# Shaping a minibinder against LAMTOR2

The starting design is a 64-residue minibinder that lays two helices and a short strand against an arthropod homolog of the Ragulator complex protein LAMTOR2.

Target sequence: MLRPKTLTQILNQANTSGISATLLFNKDGRLLAYSGYGDKDVRMIAAIASGIWASYSNYGRTHMASSQLSSIYIEAEHGMAMISAVADVLLCLYSRDSSDKVNIGQMKQKMKALIEHLENPLSQLSGI

Starting binder sequence: SKEALRLYAEAFKAFLKAIFNLIKEKEEELGEELPPEEIDKIKKEAKEIFKEFLEKGAKIFNLN

Here is the predicted structure of the unmutated complex.
Amino acid sequence: MLRPKTLTQILNQANTSGISATLLFNKDGRLLAYSGYGDKDVRMIAAIASGIWASYSNYGRTHMASSQLSSIYIEAEHGMAMISAVADVLLCLYSRDSSDKVNIGQMKQKMKALIEHLENPLSQLSGI
Amino acid sequence: SKEALRLYAEAFKAFLKAIFNLIKEKEEELGEELPPEEIDKIKKEAKEIFKEFLEKGAKIFNLN
């Protein structure tokens, strides 16, 4: 059983080495849980990330002949974001600006670890 | 390209729906409608971030 406090603690484990916030949200952009600190409303970030995911997920299915696990990496002027699916929901790692100095390899490792921890618990919730 | 334009339009449509849901969620929590000025501010800020994310560096890759 995955309690909200336990879920938040798992998400918080990724908030090291320059990751500012970790967000879990459904594909409609509704925030389910988050941990961390940010300069923006985390619900706004989840909404933006869900829109980006919807476009690129559809693009991969339509044009790449593969529905293999894919992740989206975004590098903006003052920060970075990485979006991936876990069970039936989405996970986003957000780094606020370049002063936190996170590279894509670190984000990939943190994302993989989160998915490994969360896949089964979240799949049981969606199966209900 | 025509296909790239369609994909951008689909992303923007999904984004607009998510922003609409965000605004409705805030209004439900507040128990009243948000002022139009605040709605416009949310939309402007969200559009700027959305455009920056799409233009600056969205990449698709496999985690493996």

Both binder helices rest on the target helix that carries M44, A47, I48, I52 and S55, and the second also reaches target I74 and A76. The binder's strand pairs with the target's sheet at S71 and Y73. All structures described here, and every rise, fall or tie in binding, come from computation rather than measurement. Each variant is made from the current lead, the best design so far, and compared with it.

## E52L

Binder E52, in the second helix, lies against target A76. The predicted binding outcome for E52L is a loss relative to the starting design. The variant cannot be placed reliably on the target, so the cause is uncertain, though this site beside a polar target loop may suit leucine poorly.

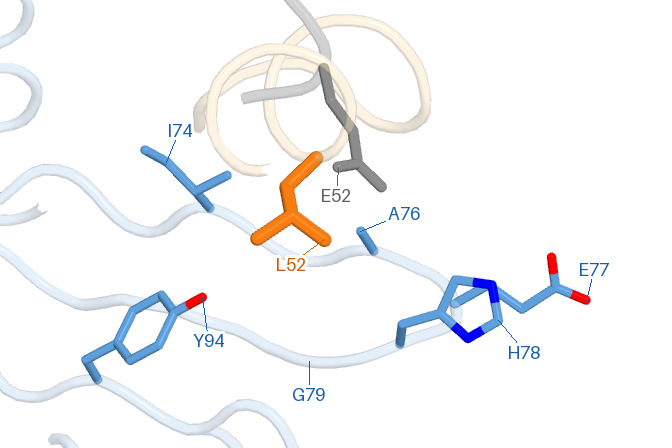
E52L is shown near target A76, E77 and H78, with the old side chain gray, the new one orange and target residues blue. Throughout, dashed lines are the polar contacts of just the one model drawn; some don't hold up in repeat predictions, and the text doesn't count them.

## N62W

N62, on the binder's strand, only grazes target Q68 and L69. For N62W, predicted binding is about steady. Tryptophan reaches target G60, M64 and L69, but binder F61 and L63 lose contact with target M82 and M111, respectively. Gains and losses may cancel, and the lead is unchanged.

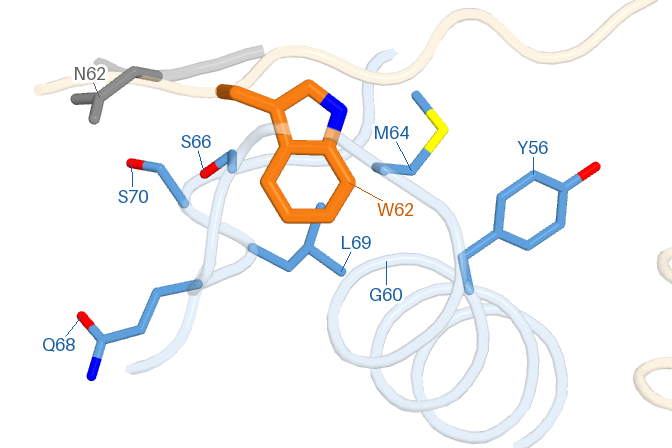
N62W is shown with target G60, M64, Q68 and L69.

## I19L

I19, in the binder's first helix, makes marginal contact with target A47. The I19L variant's modelled grip is tighter than before, and it becomes the current lead. Leucine is just as peripheral, although binder N21 now meets target R30. The contacts explain little; leucine's greater preference for helices may help.

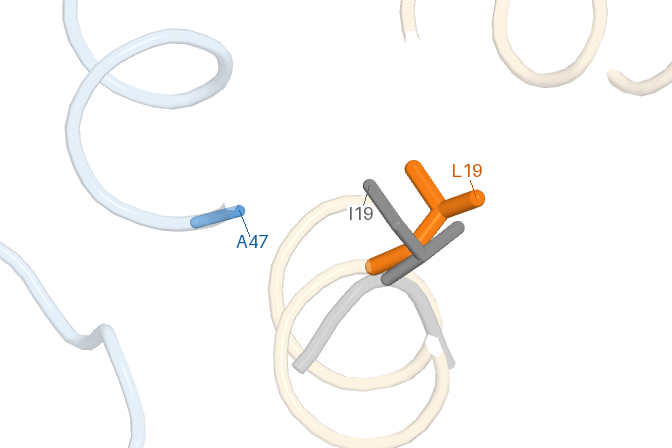
I19L is shown beside target A47.

## K26H

Binder K26 forms a salt bridge with target D41 while lying near the positive charge of target R43. The predicted outcome for K26H is a large loss, and no dependable bound arrangement emerges. Histidine is shorter and mostly uncharged, so it may be unable to keep the bridge.

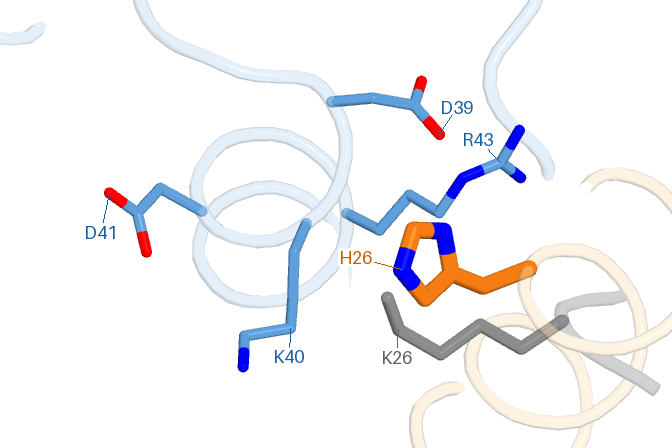
K26H is shown with target D41 and R43.

## A14Q/I60Q

Binder A14 sits against target G51, and binder I60 against target Y56. For A14Q/I60Q, predicted binding is higher, and both replacements enter the lead. Q14 extends across target D28, S50, G51 and A54 and hydrogen-bonds to the backbone of target K27 and D28. Q60 stays against target Y56, and binder E25 gains a salt bridge to target R43. Glutamine's reach and polar tip plausibly suit position 14, but neither replacement is tested alone.

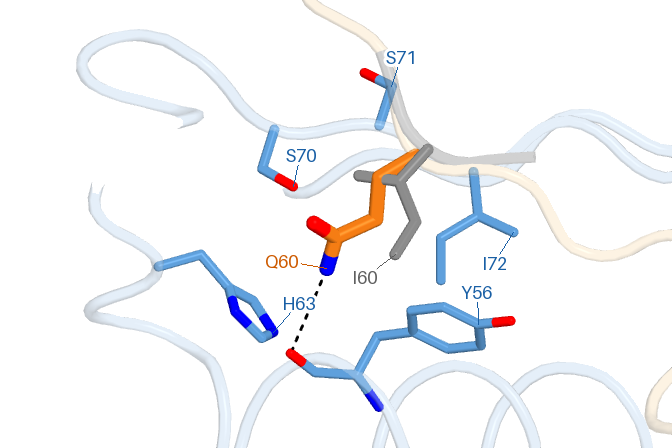
I60Q is shown with target Y56, S71 and I72.

## A18F

Binder A18 fits against target G29 and A47. The A18F variant's grip is predicted to be far looser, and its position on the target is unresolved. The first helix approaches small target residues closely here, probably leaving no room for a ring.

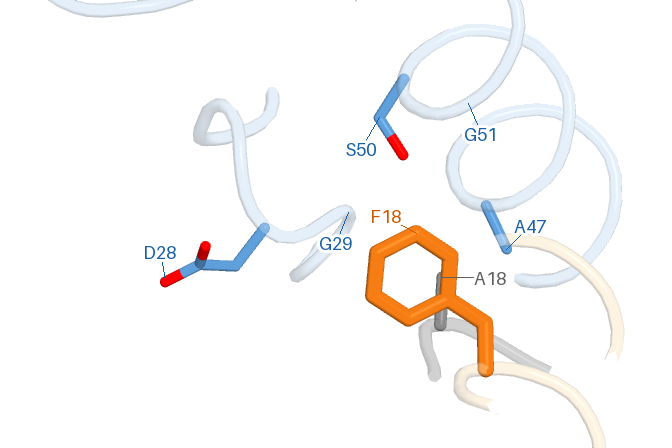
A18F is shown with target G29, A47 and S50.

## A46F

A46, in the binder's second helix, touches target M44. The computed outcome for A46F is a loss. Phenylalanine contacts target M44 and I48, but the binder settles differently and loses the salt bridge from its E25 to target R43. The extra bulk seems to displace the binder rather than fill a gap.

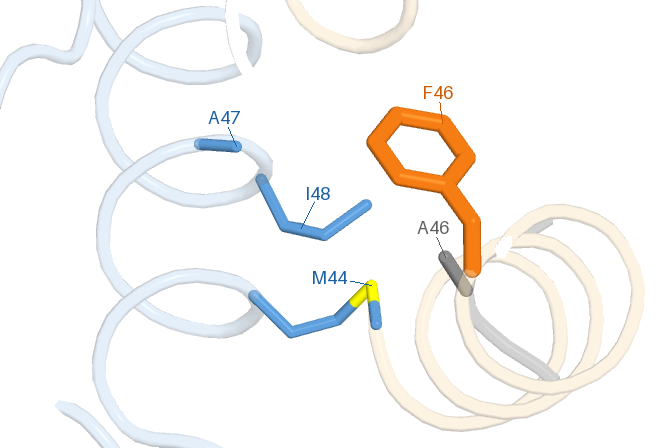
A46F is shown with target M44, A47 and I48.

## E25M/L54T

Binder E25 forms salt bridges with target R30 and R43, while binder L54 rests on target I52. For E25M/L54T, predicted binding is much lower. M25 lies against target R30 but cannot pair with its charge. T54 still meets target I52, with a smaller, more polar side chain less suited to a helix. Either change could be responsible.

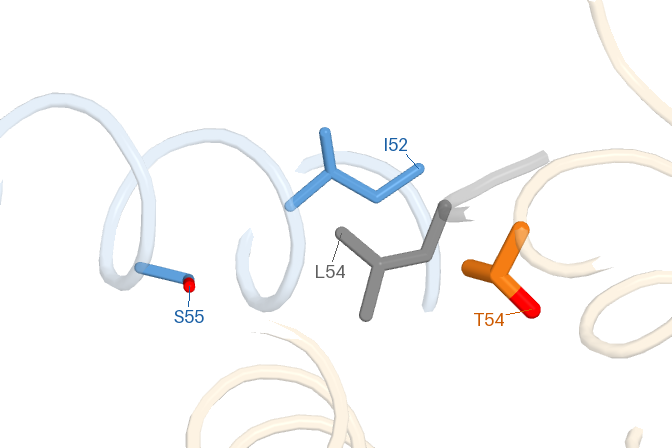
L54T is shown with target I52 and S55.

## A58L

A58, in the loop before the binder's strand, touches target Y56 and hydrogen-bonds to it through the backbone. The A58L variant's predicted grip is much tighter, making it the new lead. Leucine spans target Y56 and I72, and binder L7 also comes against target Y56. The larger side chain probably fills a hydrophobic space between the target's helix and sheet that alanine leaves open.

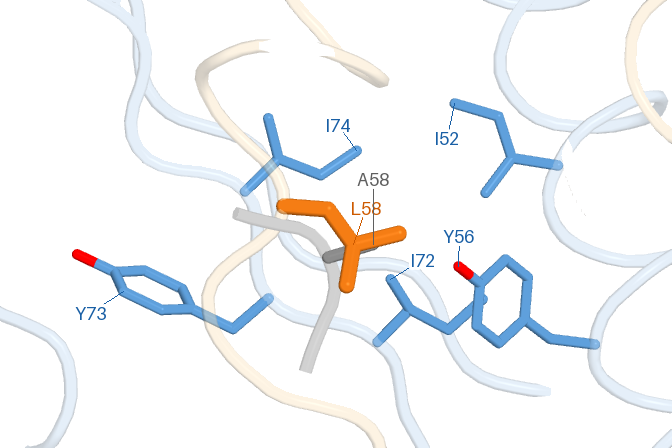
A58L is shown with target I52, Y56 and I72.

## I49L

Binder I49 lies against target I48. The predicted binding outcome for I49L is a large loss. Leucine keeps that contact and adds target K40, but binder I42 parts from target M44, and binder F53 from target I45. Moving the side chain's branch point may disturb its neighbors' fit, although these changes seem modest for so large an effect.

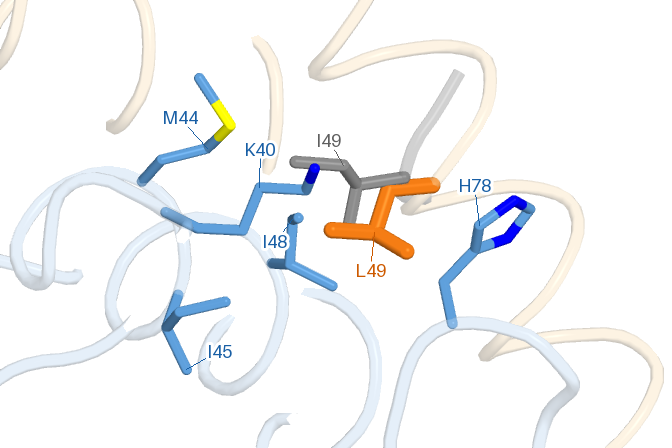
I49L is shown with target K40, M44, I45 and I48.

## F53L

Binder F53 sits among target I45, I48, I74, A76 and Y94. For F53L, computed binding is far lower, with no trustworthy placement of the binder. In this lead, leucine probably fills the hydrophobic pocket between helix and sheet less well than the ring does.

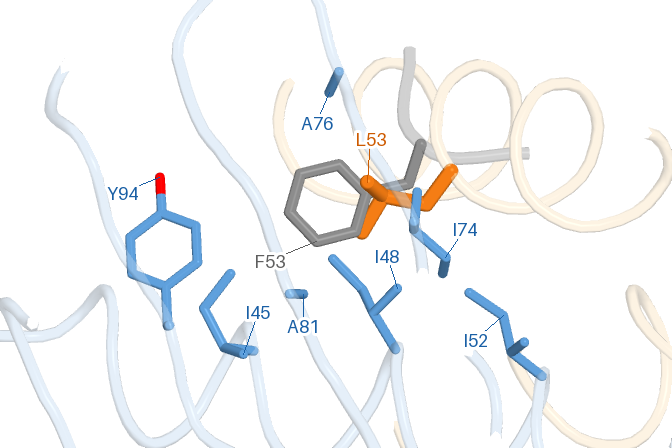
F53L is shown with target I45, I48, I74, A76 and Y94.

## K56A

K56, near the end of the binder's second helix, only brushes target E75. The K56A variant's modelled grip is far looser. Alanine touches target A76, but the backbone hydrogen bond between binder G57 and target E75 disappears, as do the contacts of binder F53 with target I45 and binder L54 with target I52. Lysine may help position the helix end despite making little direct contact.

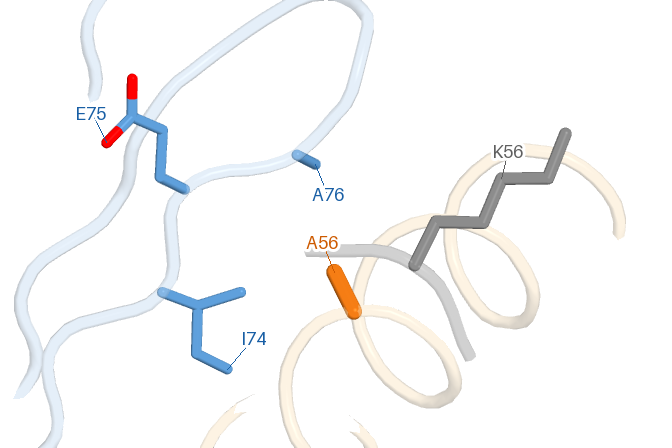
K56A is shown with target I74, E75 and A76.

## K59R

Binder K59 pairs its backbone with target Y73 and lies along target Y73 and E75. The predicted outcome for K59R is essentially a wash, so the lead keeps lysine. Arginine preserves these contacts and adds a hydrogen bond to the backbone of target E75. Either long, positive side chain appears to serve.

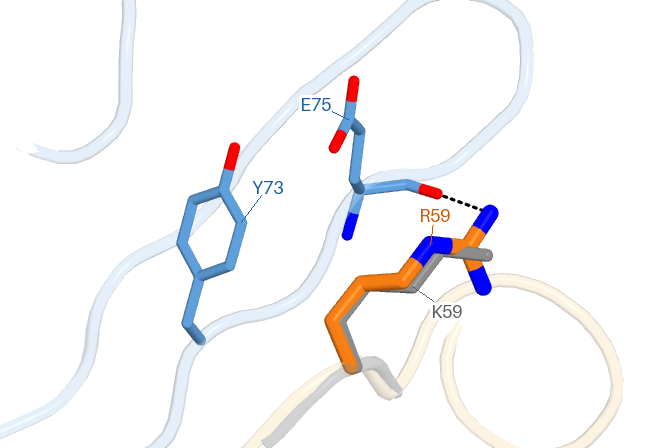
K59R is shown with target Y73 and E75.

## N21Q/K26L

In the current lead, binder N21 barely reaches target D28 and R30, and binder K26 now only skims target R43. For N21Q/K26L, predicted binding is much lower. Q21 settles against target R30, L26 stays peripheral, and binder I42 loses target M44. These small changes do not readily explain the drop or show which replacement causes it.

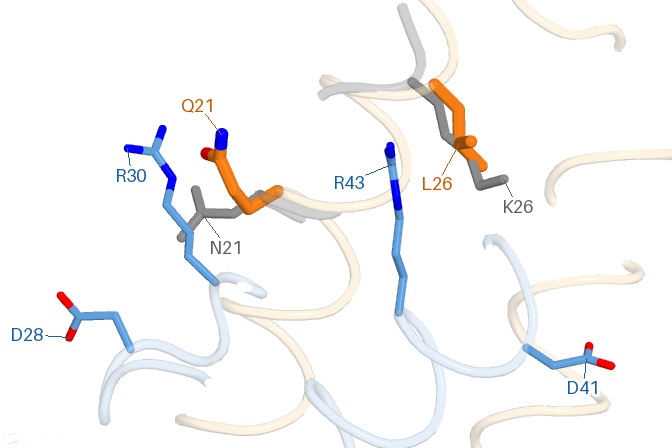
N21Q/K26L is shown with target D28, R30, D41 and R43.

## N64H

N64, the binder's last residue, makes a backbone hydrogen bond with target Q68. The N64H variant's grip is expected to be looser. Histidine holds no lasting contact with the target, suggesting that the strand's end frays. A side chain can evidently influence a bond made by its backbone.

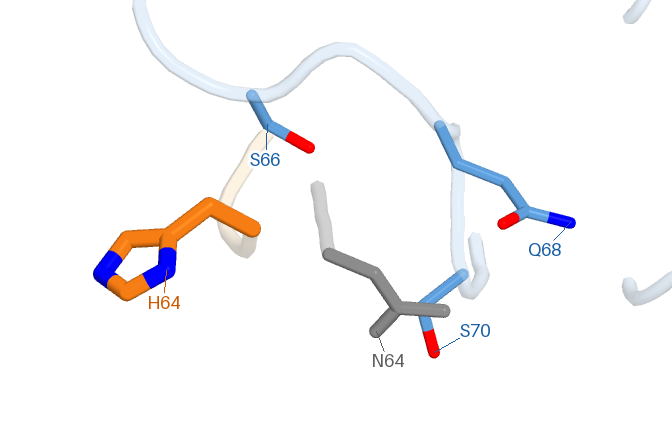
N64H is shown with target S66, Q68 and S70.

## K26L/F53L

Binder K26 is at the fringe of target R43, and binder F53 occupies the pocket around target I48, I74 and Y94. The predicted outcome for K26L/F53L is roughly a wash, and the lead stands. L26 rests against target R43, while L53 contacts target I74, G79 and M80. Binder L58 leaves target Y56 and I72 and replaces binder G57 as backbone partner to target E75. This rearrangement may compensate for the missing ring, though why it accompanies L26 is unclear.

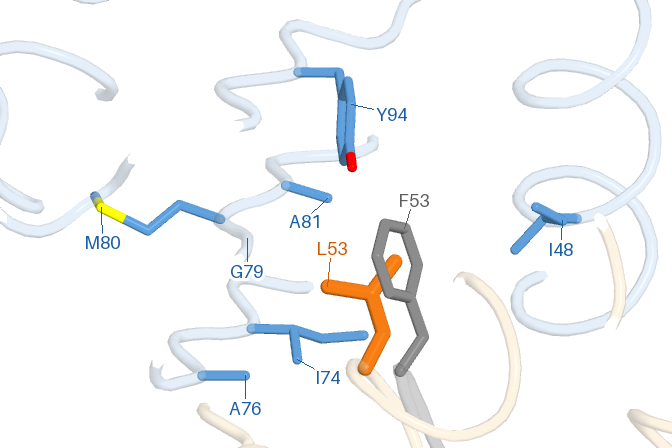
F53L, as part of K26L/F53L, is shown with target I74, G79 and M80.

## K26L

Here binder K26, with its faint contact to target R43, is replaced alone. For K26L, predicted binding is lower. Leucine is equally marginal, binder L58 loses target I72, and binder E52 comes close to the like charge of target E77. The cost may therefore be indirect. K26L and F53L each lower predicted binding alone yet are neutral together, so their effects do not simply add.

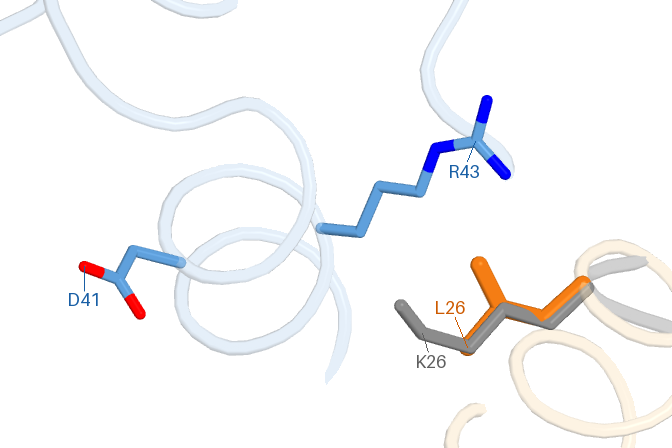
K26L is shown with target D41 and R43.

## N21Q/F53L

Binder N21 lies just within reach of target D28 and R30, and binder F53 fills its hydrophobic pocket. The N21Q/F53L variant's computed grip is far looser, and no bound position is well supported. This resembles F53L alone, so N21Q shows no sign of compensating, and its own effect remains unknown.

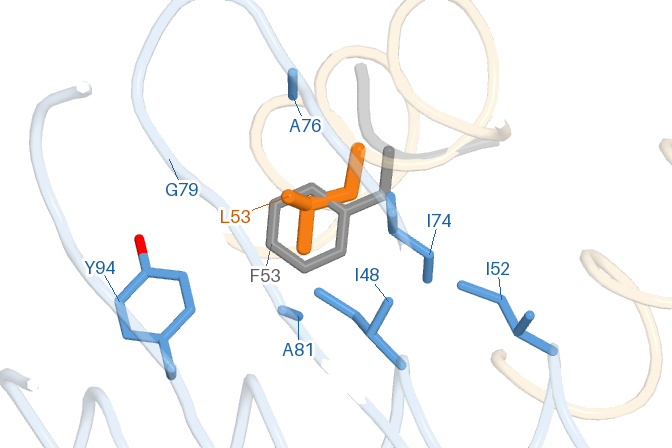
F53L, as part of N21Q/F53L, is shown with target I48, I74, A76 and Y94.

## F53L/F61A

Binder F53 reaches into the pocket by target I74, while binder F61 now covers target Y56, L69 and I72. The predicted outcome for F53L/F61A is a large loss, again without a reliable model of the complex. Both replacements remove hydrophobic surface, but F53L already causes a large predicted loss alone, so the contribution of F61A cannot be separated.

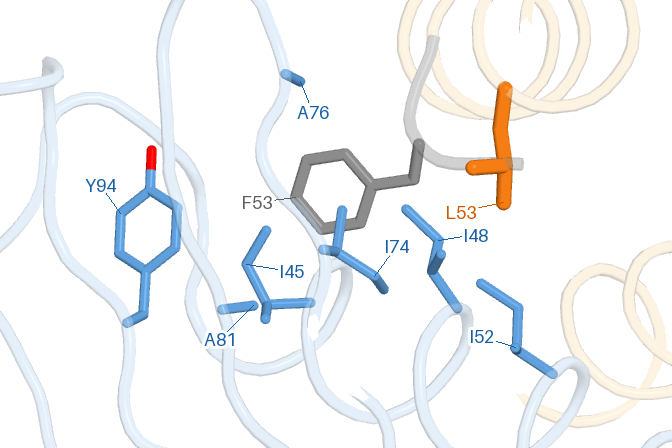
F53L is shown with target I45, I48, I74 and Y94, with the F53L/F61A variant laid onto the earlier design's pose.

## The final design

The best design overall carries A14Q/I19L/A58L/I60Q. Its interface is modelled with confidence, and it is predicted to bind far better than the starting design.

Final binder sequence: SKEALRLYAEAFKQFLKALFNLIKEKEEELGEELPPEEIDKIKKEAKEIFKEFLEKGLKQFNLN

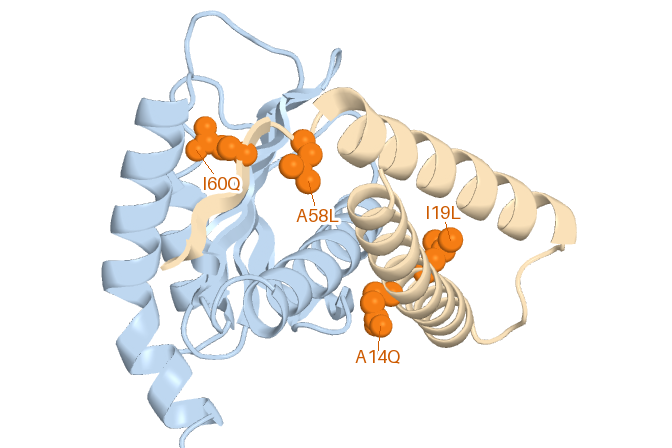
The final complex is shown with the target pale blue, the binder pale orange and the side chains that differ from the start as orange spheres.

## What this target wants from a binder

The predictions favor hydrophobic side chains along the target's helix and in the groove beside its sheet. Binder F15, I49 and F50 gather around target I48, F53 enters the pocket by target I74 and Y94, and L54 covers target I52. L58 and F61 share target Y56 and I72, and leucine at 58 gives the largest predicted gain. Shape matters as well: isoleucine is preferred at 49, and phenylalanine at 53, where leucine is tolerated only alongside K26L.

Around this core, the models favor polar partners. Binder E25 and E29 form salt bridges with target R43, while binder G57, K59, Q60, N62 and N64 make backbone hydrogen bonds along the target's sheet edge. Glutamines at binder positions 14 and 60 are supported as a pair, leucine is preferred at 19, and position 59 accepts lysine or arginine.

The predictions argue against bulky rings in place of binder A18 and A46, where the helices approach the target closely, and against leucine at 52 or histidine at 64. They also favor keeping binder K26 and K56, whose replacement can cost predicted binding even when they scarcely meet the target.